# A nanobody against a ribosomal protein/NADH dehydrogenase domain

The starting nanobody sat across a helix and the neighbouring strands of its target, a eukaryotic ribosomal protein/NADH dehydrogenase domain-containing protein. All structures and binding effects here were computed, not measured.

Target: MSFAKAFSPALREIRILCSQTGPASAGTRQFIQNNYLTIKQHNPDLPVLIREATGTPARVFARFEKGQEKHVELENVPAKDVESQILKLLQA

Starting nanobody: QLQLVESGGGLVQAGGSMRLSCAASGSISGYIMGWHRQAPGKQRELVAAIFNDGIWYDDSVKGRFTISRDNTKNTVYLQMNSLKVEDTAVYYCARKSLWESDPRVYWGQGTQVTVSS

Computed backbone of the complex, before any changes:
């Protein structure tokens, strides 16, 4: 719950890339399962795009105002660490 | 082809209660399940949604409606209490993927709910 309230006010879009089935994305999939609806509930106008990246490493992109974009690499990151890494990204 | 079949609709007096069911022919686990409604002359609107442990309600139904699910039976429920005439609509069950590559929404045929004063 506190996760979804700490986002940068400049944040404009979240894109999550991961595999639907691959083991290297399991932590990222767990993050999505735990947080997606809560993020949308607290940020109804914020696009959250979830894209399959079979053959592509798991990662999350954050787009901010003025065209700025940052990302974090999440391939093989355990579920316990994924949330904190994404929060740091979205607070920037 | 996934099929969703709603049941439980009918006629009820204002202040009454009704429970809708949506039986899916396939898994609902891992999908966003929702109840939508469409009143005559109006656009279909999302009323409640459930995804894993998360639940969302439209403000017009908060505190009166409860969405729930049973993944072992592939069934979603909508308990509707304190019904009002403005709740009169065809209620549709929907399943959608959170994945951008699958933008498809599966719909049931709908079940009529009529609230009389």
């Amino acid at each position: 719950m506190s996760f979804a309230k700490a986002f940068s006010p400049a944040l404009r879009e979240i894109r999550i890339l991961c595999s639907q089935t691959g083991p290297a994305s399991a932590g990222t999939r767990q993050f999505i399962q735990n947080n997606y609806l809560t993020i949308k509930q607290h940020n109804p106008d914020l696009p959250v795009l979830i894209r399959e990246a079979t053959g592509t490493p798991a990662r999350v992109f954050a787009r901010f105002e003025k065209g700025q974009e940052k990302h974090v690499e999440l391939e093989n990151v355990p579920a316990k660490d994924v949330e904190s890494q994404i929060l740091k990204l979205l607070q920037a | 082809q996934l099929q969703l079949v709603e049941s439980g609709g009918g006629l009820v007096q204002a202040g009454g209660s009704m429970r809708l069911s949506c039986a899916a022919s396939g898994s609902i686990s891992g999908y966003i399940m929702g109840w939508h409604r469409q009143a005559p002359g109006k656009q279909r609107e999302l009323v409640a949604a459930i995804f894993n442990d998360g639940i969302w309600y439209d403000d017009s139904v908060k505190g009166r409606f409860t969405i729930s699910r049973d993944n072992t039976k592939n069934t979603v429920y909508l308990q509707m209490n304190s019904l009002k005439v403005e709740d009169t609509a065809v209620y549709y069950c929907a399943r959608k993927s959170l994945w951008e590559s699958d933008p498809r929404v599966y719909w049931g045929q709908g079940t009529q709910v009529t609230v009389s004063s």

Numbering runs sequentially along each chain, without an antibody scheme. On the helix, binder I32 in CDR1 met target Y36, while F51, N52 and W56 in CDR2 covered target Q33, L37 and Q41. In CDR3, L98 rested against target I32 and I50, and W99 spanned target C18, Q20, I50, R51 and E52. Binder E100 paired backbones with target I50 and formed a salt bridge with target R51. All mutations were in the binder.

## The CDR2 and CDR3 contacts

N52H+W99Q scored below the starting design. It could not be placed reliably, so its contacts were unknown. Trading a broad indole ring for flexible, polar glutamine may have cost packing, but the mutations were not separated.

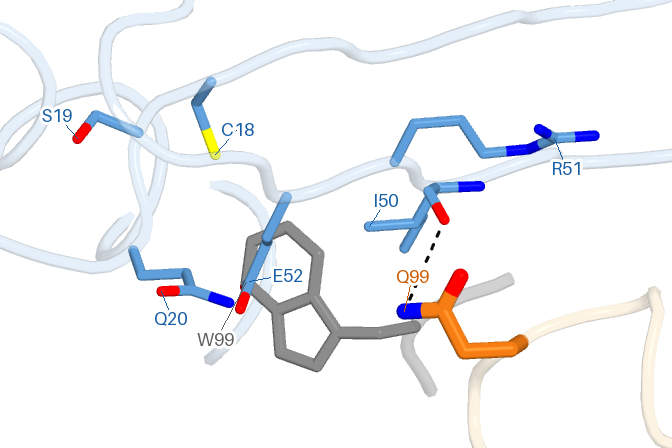
W99Q near target C18, Q20 and I50 to E52, with the old side chain gray, the new one orange and target residues blue. In every panel, a dashed line is a polar contact in that particular model; only those that persist from model to model count as bonds in the text.

W56R raised predicted affinity and became the running best. Tryptophan had contacted target Q41; arginine reached K40 too, and binder Y57 gained a backbone hydrogen bond to Q41. A long, flexible side chain probably fitted this polar edge better than a rigid ring.

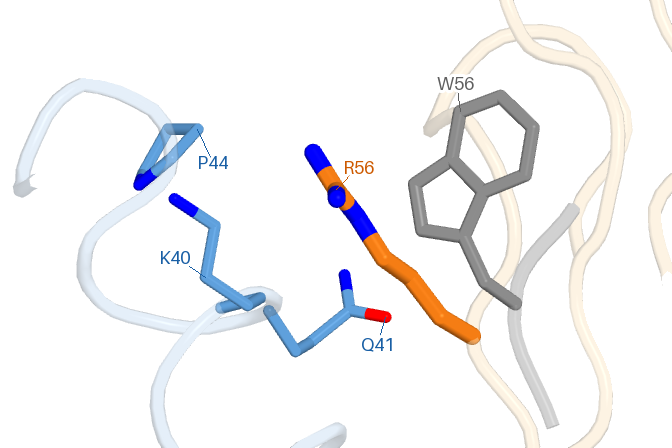
W56R beside target K40, Q41 and P44.

N52D+L98Y scored far below the running best. Binder N52 had lain against target Q33, and L98 against target I32, Y36 and I50. With no dependable pose for the variant, the new charge and the larger ring both remained possible causes.

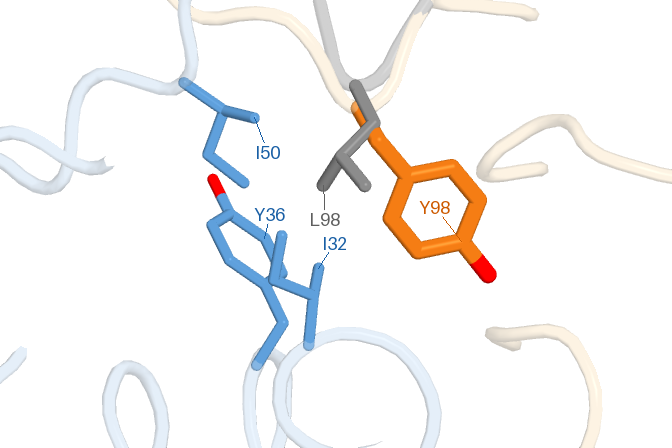
L98Y near target I32, Y36 and I50, with the variant laid onto the earlier pose.

L98I+W99H was expected to hurt badly. Its placement was also uncertain. Isoleucine moved the branch point beside the target's hydrophobic patch, and histidine offered the strands a much smaller ring, either of which could have spoiled the fit.

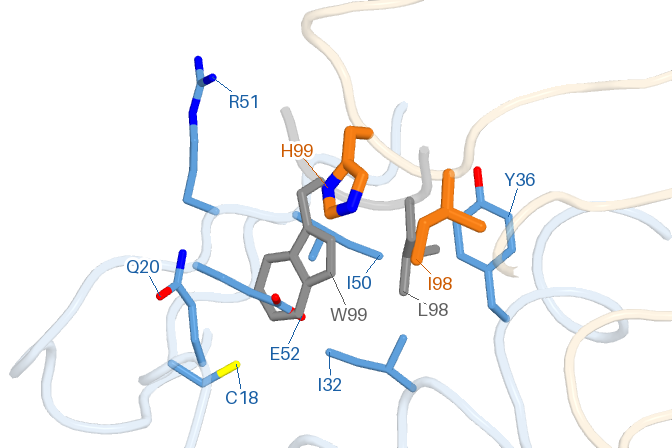
L98I+W99H among target C18, Q20, I32, Y36 and I50 to E52.

R56M+L98V scored above the running best and replaced it. Methionine kept target Q41 but not K40, and valine kept target Y36 and I50 but not I32. Binder Y57 lost its hydrogen bond, and E100 its contact with target L49. These losses did not explain the gain, and neither mutation could be credited alone.

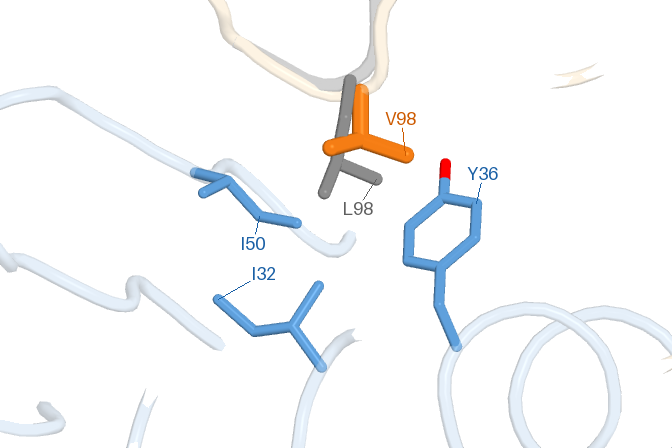
L98V beside target I32, Y36 and I50.

## The helical face and its neighbours

G54D left predicted affinity about unchanged and was not kept. Glycine had only grazed target L37. Aspartate contacted target N34 and L37 and hydrogen-bonded to T38 and the L37 backbone, while the bond from binder Y57 returned. The cost of stripping water from a carboxylate may have cancelled these additions.

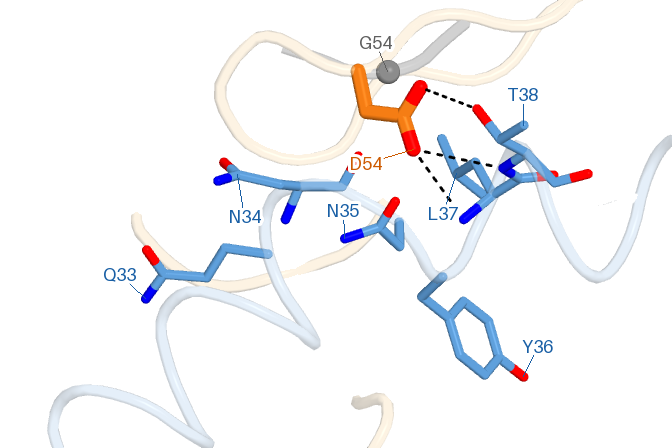
G54D along target Q33 to T38.

Predicted affinity was far lower with Y57W+W99V. Binder W57 made a backbone hydrogen bond to target Q41, but V99 retained only target E52 from the tryptophan's wide footprint. Uncovering that surface seemed the likelier cause.

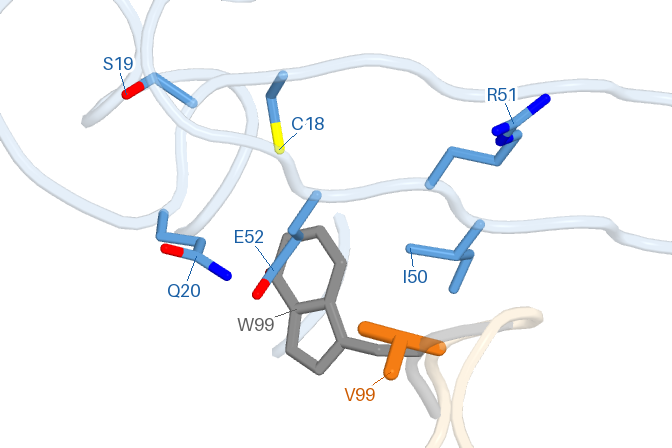
W99V facing target C18, Q20 and I50 to E52.

F51L+I55T was expected to help, and both mutations were carried forward. Leucine kept target Q33, Y36 and L37 while releasing I32, and position 55 stayed at the fringe. Binder N52 gained a hydrogen bond to target N34, binder Y57 regained its bond to Q41, and V98 shifted from target Y36 to I32. The smaller side chains may have let CDR2 settle better, though their effects were not separated.

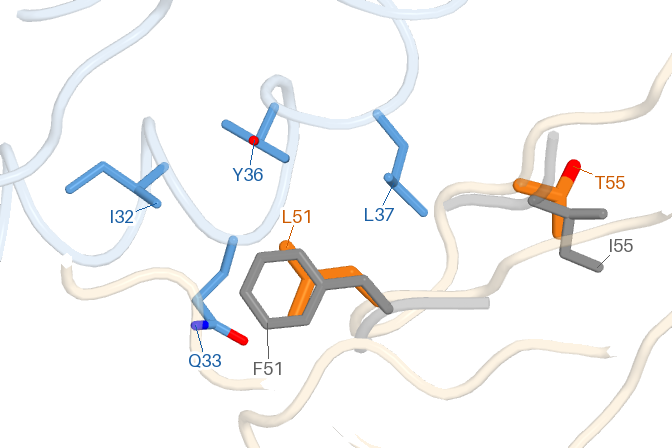
F51L+I55T with target I32, Q33, Y36 and L37.

L51I+V98Y scored level with the running best, which stayed in place. Isoleucine lost target Y36, while tyrosine kept target I32 and I50 and added packing and a hydrogen bond at Q33. Gains and losses may have balanced. Tyrosine could evidently fit at 98 in this setting, so size alone was a poor explanation for N52D+L98Y.

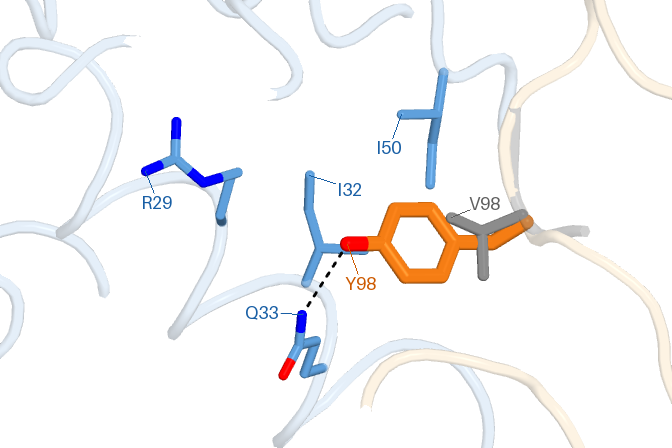
V98Y near target R29, I32, Q33 and I50.

I32L+Y57F was expected to make little difference and was set aside. Binder position 32 exchanged target Y36 for L37, one hydrophobic neighbour for another. F57 preserved the backbone bond to target Q41, which needed no tyrosine hydroxyl.

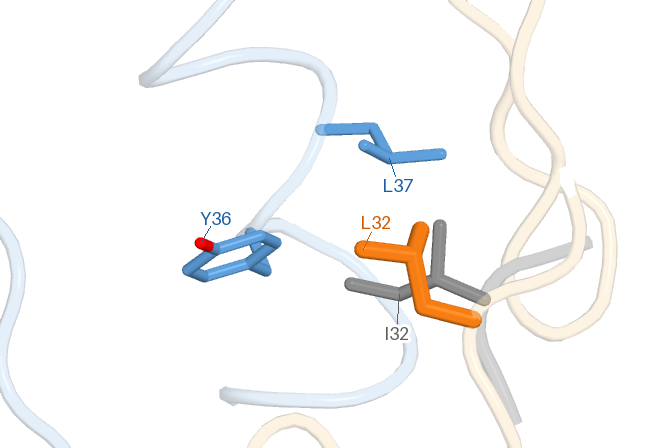
Binder I32L beside target Y36 and L37.

## The CDR3 tip and the CDR2 rim

V98F+W99V lowered predicted affinity. Phenylalanine added target Q33 and Y36 to the contacts at 98, but V99 reached only target E52. Extra packing on the helix apparently could not replace coverage of the strands.

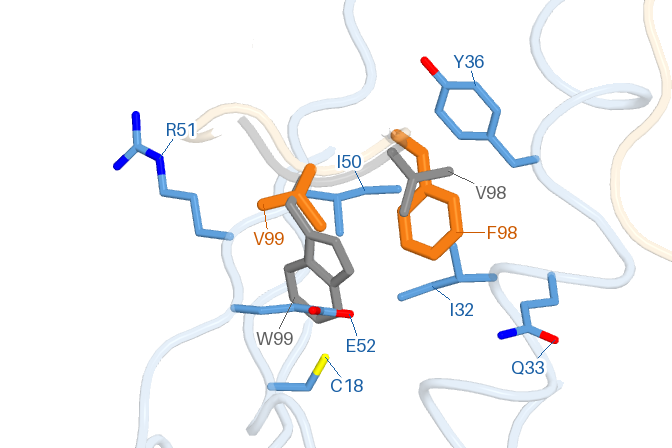
V98F+W99V among target C18, I32, Q33, Y36 and I50 to E52.

Y57S+W99N scored below the running best. Serine kept the backbone bond to target Q41, while asparagine replaced the tryptophan's packing with a hydrogen bond to the backbone of target E52. That polar link was probably a poor trade for a broad buried surface.

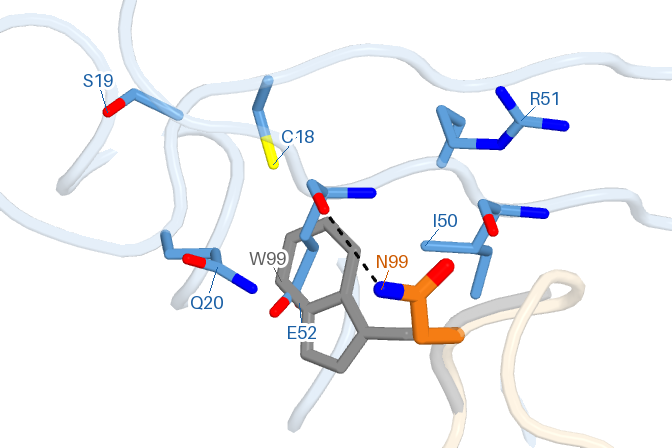
W99N near target C18, Q20 and I50 to E52.

N52Y+M56D was expected to hurt greatly. Tyrosine stayed against target Q33 but lost the bond to N34. Methionine had by then been lying across target L37, K40 and Q41; aspartate reached only Q41, albeit with a hydrogen bond. Binder Y57 also lost its backbone bond, suggesting a general loosening of CDR2.

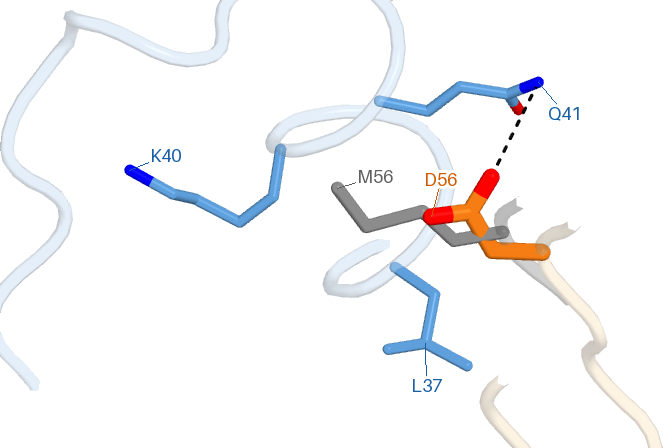
M56D beside target L37, K40 and Q41.

With W99I+E100D, predicted affinity was much lower. Aspartate preserved the backbone pairing with target I50 and the salt bridge to R51, whereas isoleucine held only target E52. This pointed to position 99, without ruling out a cost from the shorter acid.

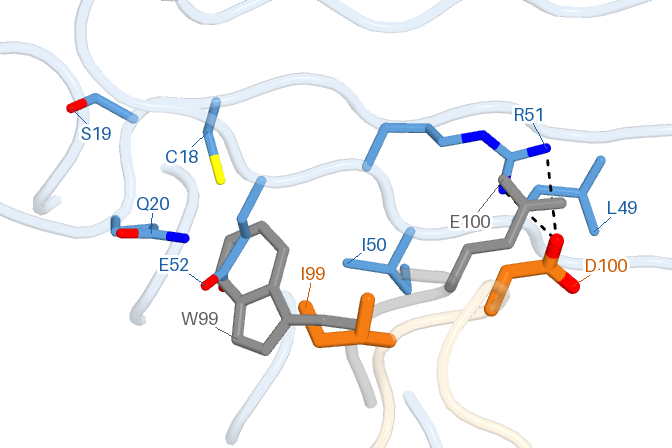
W99I+E100D with target C18, Q20 and L49 to E52.

N52D+S101T also scored below the running best. Aspartate remained against target Q33 but dropped the hydrogen bond to N34, perhaps because it lacks asparagine's amide donor. Threonine lost only serine's faint contact with target Q20, making position 52 the more plausible cause.

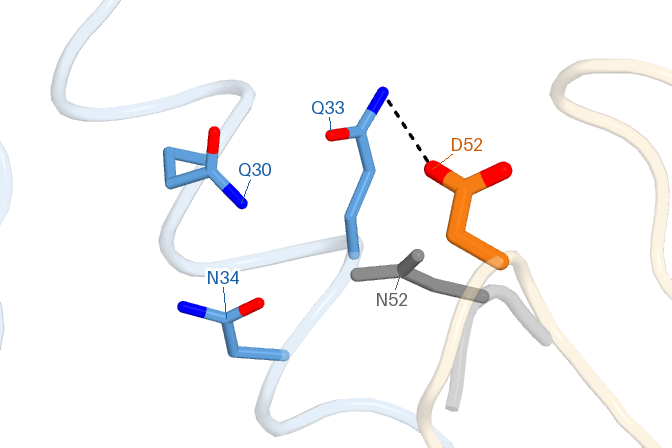
N52D near target Q30, Q33 and N34.

## The strand surface under position 99

Binder I50P+W99F was expected to hurt severely. The nanobody adopted a different pose, with F99 against target R29, I32 and E52, and proline lost isoleucine's marginal contact with target L37. Proline restricts the backbone and removes an amide hydrogen, so it may have distorted the base of CDR2.

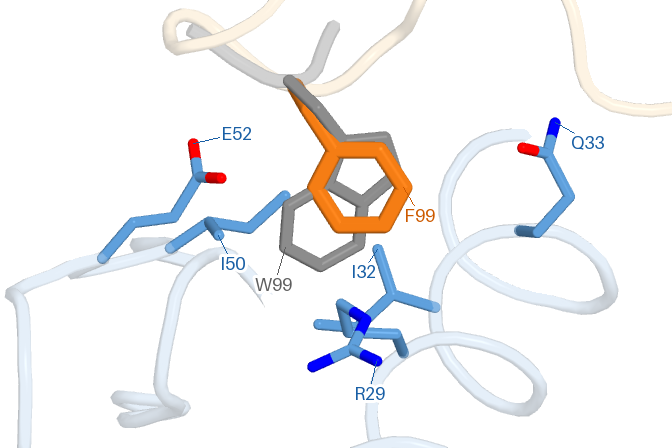
W99F near target R29, I32, Q33, I50 and E52, with the old binder laid onto the new pose.

L51F+W99F scored far below the running best. F99 kept target Q20, I50 and E52 but missed C18 and R51. F51 traded target Q33 for I32, and binder N52 lost its bond to target N34. Both loops probably contributed.

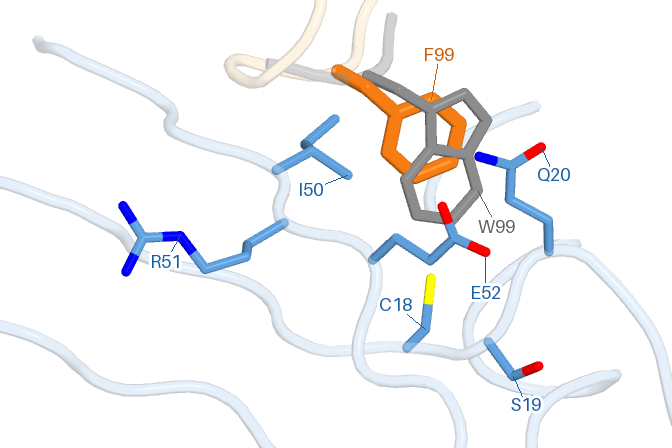
W99F facing target C18, Q20 and I50 to E52.

W99L alone gave lower predicted affinity. Leucine retained target I50 and E52 but gave up C18, Q20 and R51. This design isolated position 99 and suggested that hydrophobicity was insufficient without the indole's reach and flat shape.

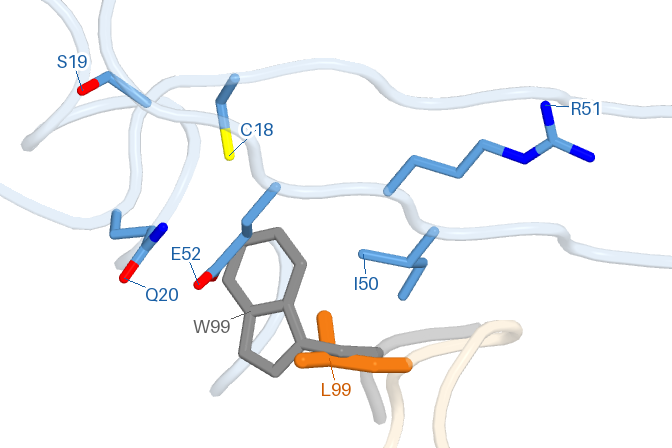
W99L beside target C18, Q20 and I50 to E52.

## The whole interface

The best design carried F51L+I55T+W56M+L98V. It scored far above the start, and its interface was modelled with confidence.

Final nanobody: QLQLVESGGGLVQAGGSMRLSCAASGSISGYIMGWHRQAPGKQRELVAAILNDGTMYDDSVKGRFTISRDNTKNTVYLQMNSLKVEDTAVYYCARKSVWESDPRVYWGQGTQVTVSS

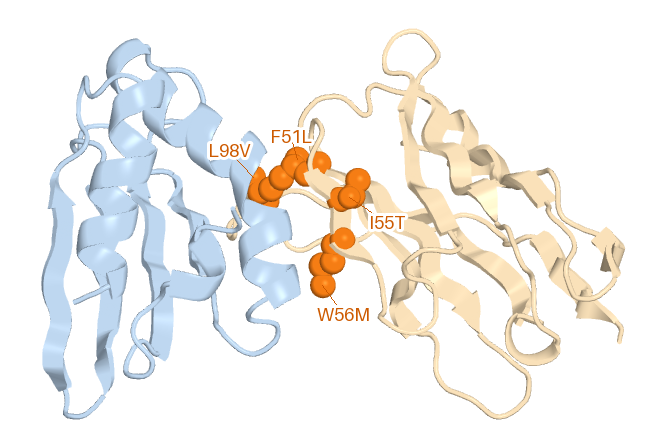
The final complex, with the target pale blue, the binder pale orange and side chains that differ from the start as orange spheres.

On the target's strands, the predictions favored tryptophan at binder position 99: every design that replaced it scored lower. Beside it, they favored keeping E100, with its backbone paired to target I50 and its acid against R51. Position 98 suited a side chain able to cover target I32 and I50, with valine in the best design and tyrosine tolerated alongside L51I.

Along the helix, the favored combination was an aliphatic residue at binder 51, asparagine at 52 to bond with target N34, and a long, flexible residue at 56 near target K40 and Q41. Binder 57 bonded through its backbone, and binder 32 accepted isoleucine or leucine. Designs with aspartate at 52 or 56, tyrosine at 52 or proline at 50 fared poorly, though each carried a second mutation. Above all, the predictions argued against giving up broad packing for an isolated hydrogen bond.